# Mutating a nanobody against a Bacillales formyltransferase family protein

The nanobody (VHH) covered a surface of a Bacillales formyltransferase family protein formed by a helix, a neighboring strand and nearby loops. This surface mixed leucine, phenylalanine and histidine side chains with charged residues of both signs.

Target sequence: MTNIAIFASGSGSNFENIVKHIQTGQLSGINVTALYTDNEGVPCIDRANNLNIPIHINKPKDFSSKSLYEQHLLKLLSSEEVQWIVLA

Starting nanobody: EVKLVESGGGLVQPGGSLRLSCAASGSTFNLNLMGWYRQTPGKQRDLVADIVKDRNILYGDSVKGRFTISRDNTKNTVYLQMNSLKPEDTAVYYCYGYVRGGNDYWGQGTQVTVSS

The two are predicted to dock like this:
């Protein structure tokens, strides 16, 4: 089982397509740990909710530096044992 | 539903200490990440400290060495021990967390004022 995180910041149509292929069994051996997004109120959040995928919202502006933001993301990814990141 | 309730804020002189607490209540609590952010009026929120489970801790640069985050899983509570407080630490401190389902939860905030 391969753990992946999917990043999206807007529509999320590619994210949705990927998750549907996994959930229908067209892509096997993959676990989507969460959608990571950098913004609130975007359609990818609605898609994740409809697909029962957990969501992490991490806004860069809530961090005093890019380094702190990146360290936070790496900590989350490591804690969820994410092996691959998909930019969608 | 998860609720986060902060306590422990107040007025303190420079060099003093405060201990903030944030109690989490609600459905079965998955403690993936909890933490503290602070916000000074007119500025963006800044991360102060966060903790994943009970060991993966990150501190903001301006508080490292002075603040200690910890948690008590038996009480669903996270703490922020703030030592050597400076006027620059004056802010509203918000408890923050991810719990079950990936939702973001914020507390109401507690005021910390460091002034002589």
């Amino acid at each position: 089982m391969t753990n992946i995180a999917i990043f999206a910041s807007g529509s999320g149509s590619n994210f949705e397509n990927i998750v549907k292929h996994i959930q229908t069994g067209q892509l096997s051996g993959i676990n989507v740990t969460a959608l990571y997004t950098d913004n609130e109120g975007v359609p990818c959040i609605d898609r994740a909710n409809n697909l029962n995928i957990p969501i992490h919202i991490n806004k860069p502006k809530d961090f005093s530096s890019k380094s702190l933001y990146e360290q936070h993301l790496l900590k989350l990814l490591s804690s969820e044992e994410v092996q691959w990141i998909v930019l969608a | 539903e998860v609720k986060l309730v902060e306590s422990g804020g107040g007025l303190v002189q420079p060099g003093g200490s405060l201990r903030l607490s944030c109690a989490a209540s609600g459905s079965t609590f998955n403690l993936n990440l909890m933490g503290w952010y602070r916000q000074t009026p007119g500025k963006q929120r800044d991360l102060v400290a966060d903790i994943v489970k009970d060991r993966n801790i990150l501190y903001g640069d301006s508080v490292k060495g002075r603040f200690t985050i910890s948690r008590d899983n038996t009480k669903n509570t996270v703490y922020l021990q703030m030592n050597s407080l400076k006027p620059e630490d004056t802010a509203v401190y918000y408890c923050y967390g991810y719990v079950r389902g990936g939702n973001d939860y914020w507390g109401q905030g507690t005021q910390v004022t460091v002034s002589s």

All structures and effects on binding were computational predictions, and none was measured. Numbering is sequential along each chain, so it does not follow an antibody scheme.

Initially, binder framework residues Tyr37, Gln44, Arg45 and Leu47 met the target around Lys61, Asp62 and Phe63. In CDR2, Asp50, Val52 and Leu58 faced the target helix carrying His72 and Lys75, while CDR3 Tyr98 rested against target His56 and Leu76. Each mutant was built on and compared with the working design, the best one up to that point.

## 1. N56Y and Y98E

Together, N56Y (CDR2) and Y98E (CDR3) made the predicted interaction neither stronger nor weaker. Tyr56 reached target Ser78 and Ser79, whereas Glu98 lost the ring's contacts with target His56 and Leu76. The binder shifted, trading framework contacts for new ones through its Lys53 and Arg100, which may have offset the loss. The starting sequence remained the working design.

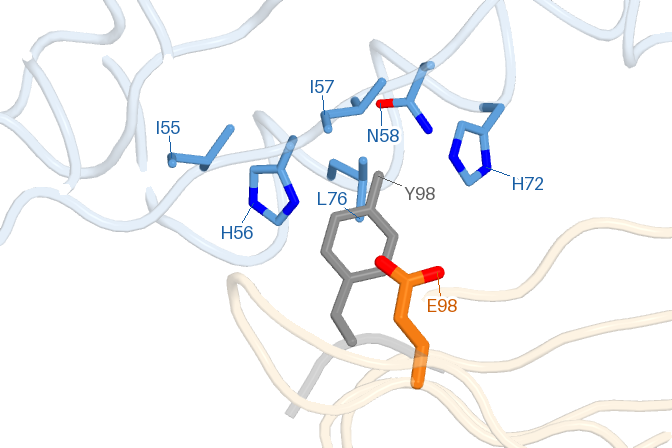
Y98E near target His56 and Leu76, with the old side chain gray, the new one orange and target residues blue. Each close-up shows one of several predicted models, with close polar atoms joined by dashes; the discussion ignores those that don't recur across predictions.

## 2. I51A and G102R

The mutant with I51A (CDR2) and G102R (CDR3) was expected to bind about as tightly as the working design. Ile51 had only grazed target Lys75, and Gly102 target Pro54 and His56. The mutant could not be placed reliably, leaving the result uncertain, and neither mutation was kept.

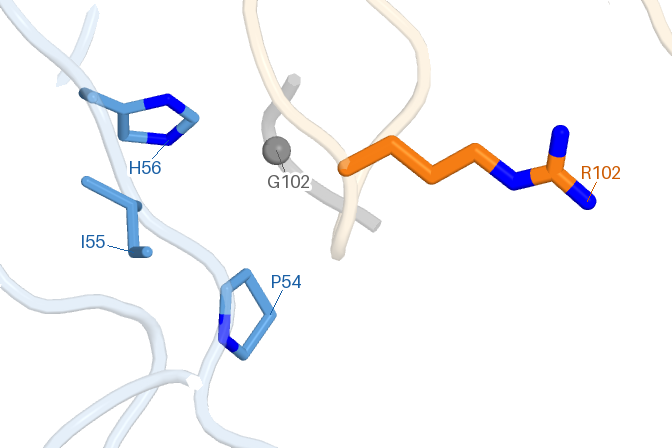
G102R laid onto the earlier design's pose, beside target Pro54, Ile55 and His56.

## 3. V52D and Y98F

For V52D (CDR2) with Y98F, the predicted effect on binding was favorable. Asp52 lay against target Lys75 as valine had, now offering a complementary charge. Phe98 retained target His56 and Leu76 and added Glu80, which binder Arg100 also reached. Removing the hydroxyl may have let the ring sit better, although the two effects could not be separated. Both mutations entered the working design.

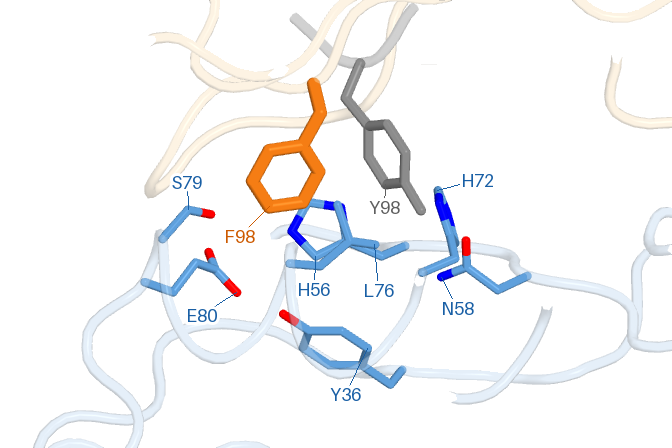
Y98F among target His56, Leu76 and Glu80.

## 4. N56S and G101R

Carrying N56S and G101R (CDR3), the binder was predicted to outperform the working design. Ser56 preserved a backbone hydrogen bond to target Lys75. Arg101 kept glycine's backbone bond to target Glu80, and additionally bonded to that residue's backbone, touched Thr33 and formed a salt bridge with Glu81. A long cation plausibly suited this acidic patch, and both mutations were carried forward.

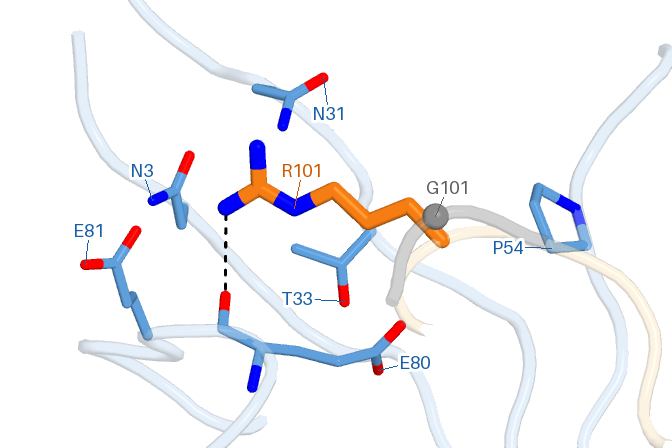
G101R near target Thr33, Glu80 and Glu81.

## 5. D52Q and L58I

With D52Q and L58I, both in CDR2, the modelled complex seemed much more loosely bound. Leu58 had nestled among target Leu68, Gln71, His72 and Lys75, and Asp52 had adjoined Lys75. Altered branching or lost charge could have mattered, but no dependable pose emerged to show this. The pair was discarded.

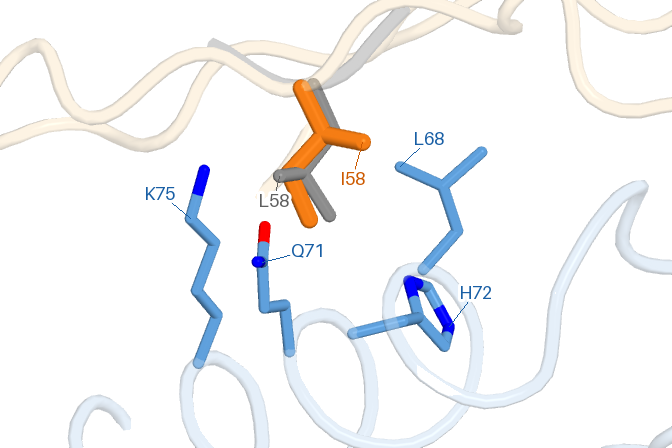
L58I with target Leu68, Gln71, His72 and Lys75.

## 6. D52I and F98E

D52I and F98E made the predicted interaction far weaker and were not retained. The mutant's position was uncertain, so its contacts offered no explanation. Chemically, it removed an acid beside target Lys75 and replaced the ring against target Leu76 and Glu80 with a carboxylate, which Glu80 might repel.

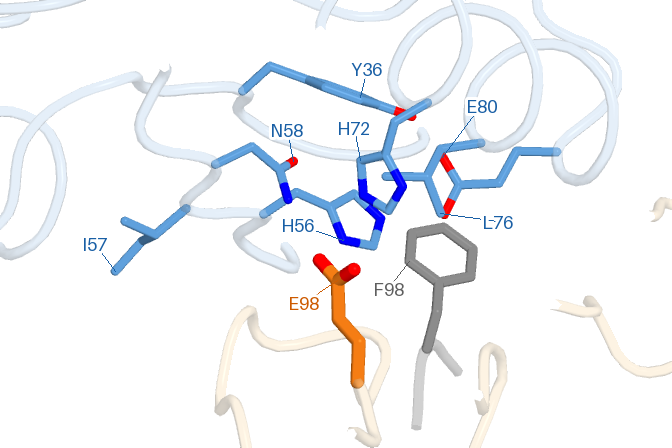
F98E near target His56, Leu76 and Glu80.

## 7. F98I and G102I

The CDR3 mutant F98I/G102I was expected to bind much more weakly. Ile98 held target Leu76 but lost His56 and Glu80, while Ile102 stayed as peripheral as glycine. Hydrophobicity alone apparently did not replace a broad, flat ring, though the loss of glycine's flexibility could also have contributed. The working design was unchanged.

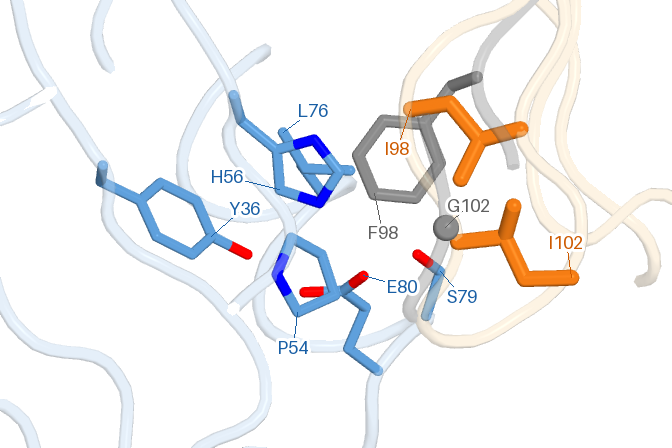
F98I and G102I with target Pro54, His56, Leu76 and Glu80.

## 8. D50H and F98L

The computed verdict on D50H (CDR2) with F98L was strongly unfavorable. His50 still hydrogen-bonded to target His72, but simple contact replaced the salt bridge to Lys75. Leu98 reached target His56 and Leu76 without Glu80, and binder Arg45 lost its salt bridge to target Asp62. Any of these losses could have contributed, and the mutant was set aside.

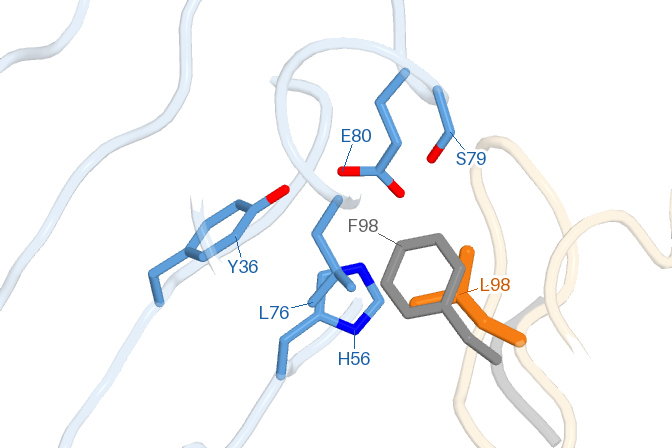
F98L beside target His56, Leu76 and Glu80.

## 9. L33S and Y96G

With L33S (CDR1) and Y96G (CDR3), the binder fell far short of the working design in the prediction and was dropped. Leu33 had lain against target Lys75, while Tyr96 only skirted target Asn58 and His72. No reliable pose was obtained. Removing both bulky side chains may have deprived the binding loops of support.

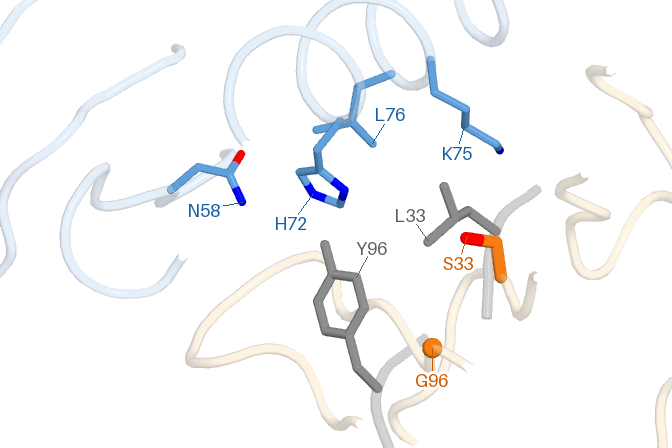
L33S and Y96G with target Asn58, His72, Lys75 and Leu76.

## 10. V99Y and D104S

After V99Y and D104S in CDR3, the modelled complex appeared much looser. Val99 had made little contact, but Asp104 had hydrogen-bonded to target His56, a bond that the shorter serine might not sustain. The mutant's placement was too uncertain to check this, and neither mutation was kept.

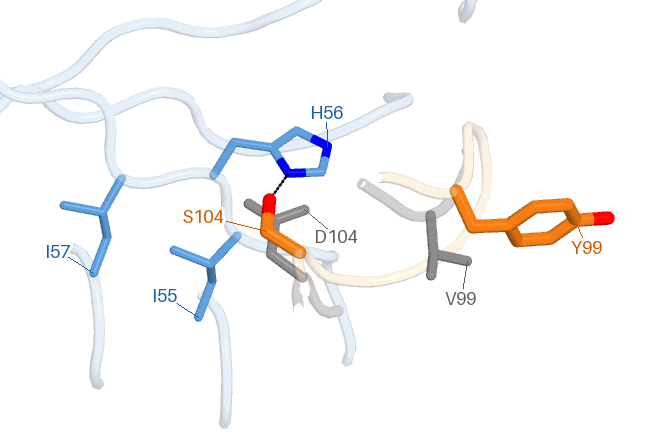
D104S and V99Y near target Ile55, His56 and Ile57.

## 11. D52Y and R101N

D52Y and R101N weakened the predicted interaction. Tyr52 kept contact with target Lys75 and added a hydrogen bond to His72. Asn101, however, retained only the backbone bond to target Glu80, losing Thr33 and the Glu81 salt bridge. Binder Arg45 also let go of target Asp62. The lost charge pairs probably outweighed the gains, and the working design stood.

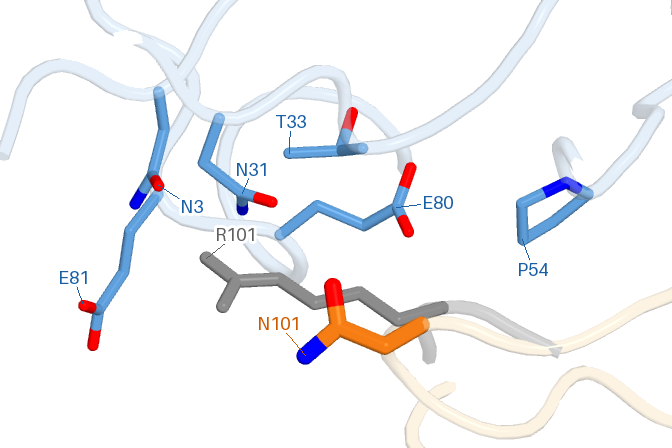
R101N near target Thr33, Glu80 and Glu81.

## 12. N32D and I57P

The mutant with N32D (CDR1) and I57P (CDR2) was expected to bind more tightly. Asp32 touched target Ser79 less than asparagine had, and Pro57, like isoleucine, hardly met target Lys75. Binder Asp52, though, now formed a salt bridge with Lys75. Proline may have stiffened CDR2 helpfully, but the direct contacts did not explain the gain. Both mutations joined the working design.

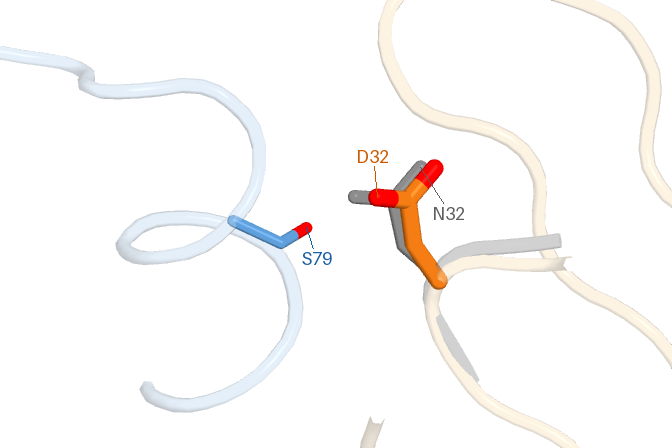
N32D beside target Ser79.

## 13. D32Y and D50N

The computed effect of D32Y with D50N was favorable, and both were adopted. Tyr32 restored contact with target Ser79. Asn50 kept the hydrogen bond to target His72, and binder Gln44 gained one to target Asp62, although binder Arg100 lost a salt bridge to target Glu81. With binder Asp52 already pairing with target Lys75, a second acid at position 50 may have been unnecessary.

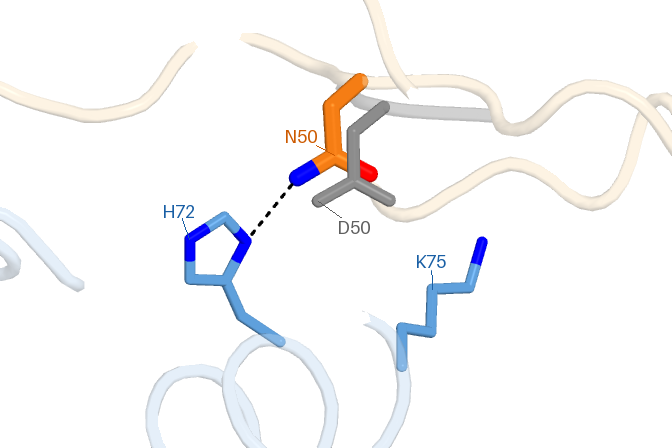
D50N with target His72 and Lys75.

## 14. F98Y and D104E

Bearing F98Y and D104E, the binder was predicted to underperform the working design by a wide margin. Tyr98 kept target His56 and Leu76 and hydrogen-bonded to Glu80. The longer Glu104 lost its hold on target His56 and only brushed Ile57 and Asn58, suggesting that length mattered even with charge conserved. Some framework contacts with target Asp62 also disappeared. Neither mutation was retained.

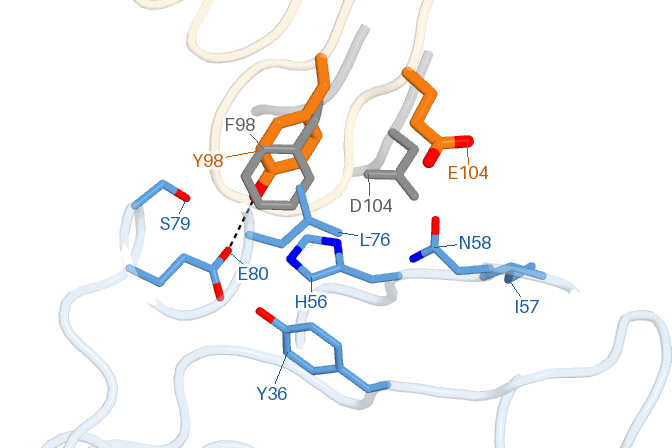
F98Y and D104E with target His56, Ile57, Asn58, Leu76 and Glu80.

## 15. L33Y and D104M

With L33Y and D104M, the predicted complex seemed far less tightly bound, and the pair was rejected. Leu33 had by then been only marginally near target Lys75 and Leu76. Methionine could not be expected to reproduce Asp104's hydrogen bond to target His56, but without a trustworthy pose the cause remained open.

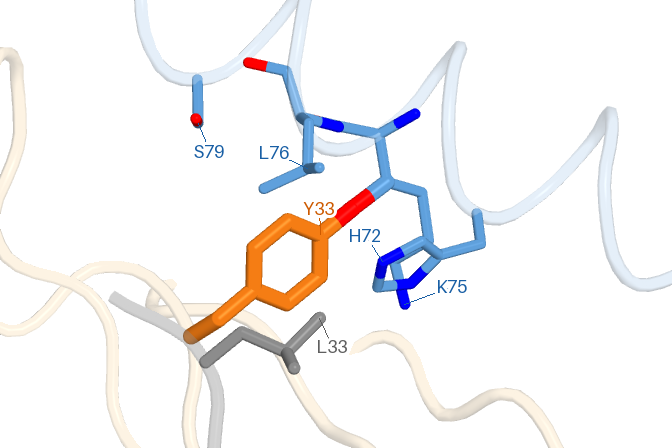
L33Y near target His72, Lys75, Leu76 and Ser79.

## 16. N50D and F98Y

N50D and F98Y, both returns to starting residues, made the predicted interaction much weaker. Asp50 regained its salt bridge to target Lys75, and Tyr98 added hydrogen bonds to target Ser79, Glu80 and the Leu76 backbone, while binder Gln44 lost its bond to target Asp62. The largely richer contacts did not explain the outcome. Burying polar groups may have cost more than the bonds returned. Asn50 and Phe98 stayed.

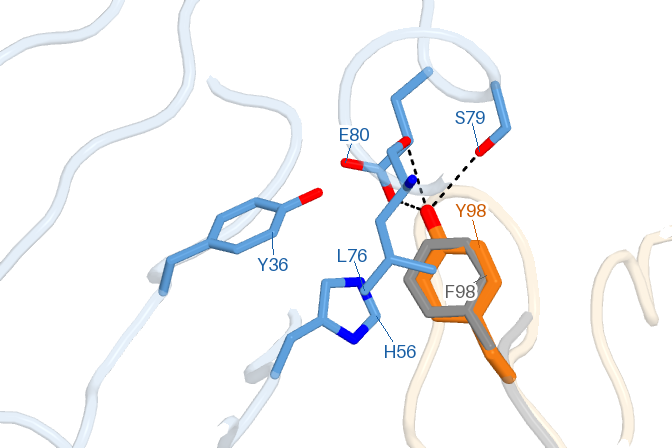
F98Y among target His56, Leu76, Ser79 and Glu80.

## 17. L58D and Y59F

The CDR2 mutant L58D/Y59F was expected to bind about as tightly as the working design, which it did not replace. Asp58 kept target Leu68 and lost Gln71 and His72, but formed a salt bridge with Lys75 that may have compensated. Phe59, like tyrosine, scarcely reached target Leu68.

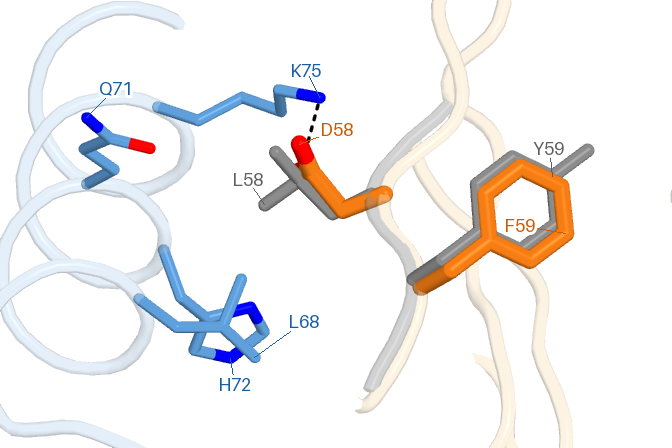
L58D and Y59F with target Leu68, Gln71, His72 and Lys75.

## 18. Y59D and F98N

For Y59D with F98N, the predicted effect was strongly unfavorable, and neither was kept. Asp59 remained peripheral. Asn98 hydrogen-bonded to target His56 and touched Leu76 but lost Glu80, and binder Asp104 lay less closely against His56. A small amide probably covered this patch less well than the ring.

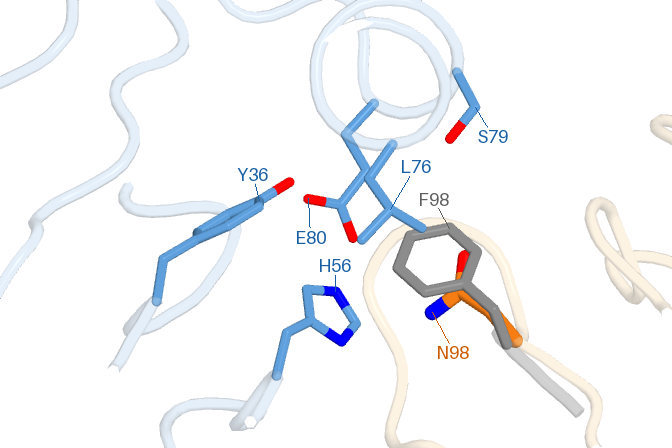
F98N near target His56, Leu76 and Glu80.

## The final design

Mutant 13 was the best overall, with a confidently modelled interface and far better predicted binding than the start. It carried N32Y, D50N, V52D, N56S, I57P, Y98F and G101R.

Final sequence: EVKLVESGGGLVQPGGSLRLSCAASGSTFNLYLMGWYRQTPGKQRDLVANIDKDRSPLYGDSVKGRFTISRDNTKNTVYLQMNSLKPEDTAVYYCYGFVRRGNDYWGQGTQVTVSS

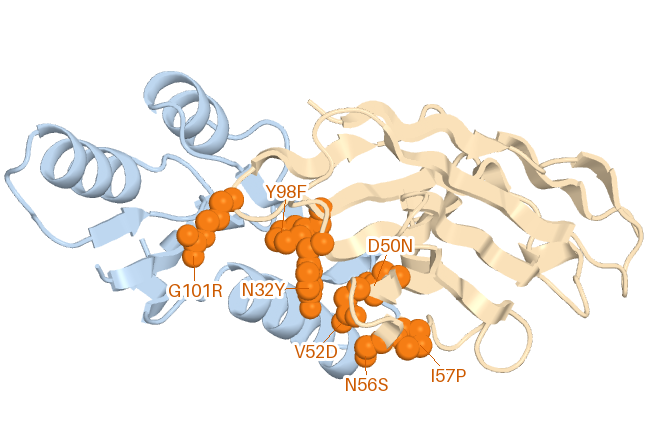
The final complex, with the target pale blue, the binder pale orange and side chains that differ from the start as orange spheres.

## What the predictions favored at this surface

Because mutations came in pairs, these preferences were inferences. In CDR3, the predictions favored phenylalanine at 98 against target His56, Leu76 and Glu80, arginine at 101 toward target Glu80 and Glu81, and aspartate at 104 bonded to target His56. Every mutant replacing one of these fared worse, although Glu98 had been tolerated in the starting background with N56Y and a shifted pose.

Along the target helix, they favored a neutral hydrogen-bonding residue at binder position 50 for His72, an acid at 52 for Lys75, and tyrosine at 32 against Ser79. Leucine at 58 covered the helix, with aspartate a roughly equal alternative when accompanied by Y59F. Framework Gln44, Arg45 and Leu47, never mutated, held the target around Asp62.

The changes to avoid were aliphatic or polar substitutes for Phe98, loss of charge at 52 or 101, a different length or charge at 104, and possibly replacement of Leu33. Extra hydrogen bonds and salt bridges alone did not ensure stronger predicted binding.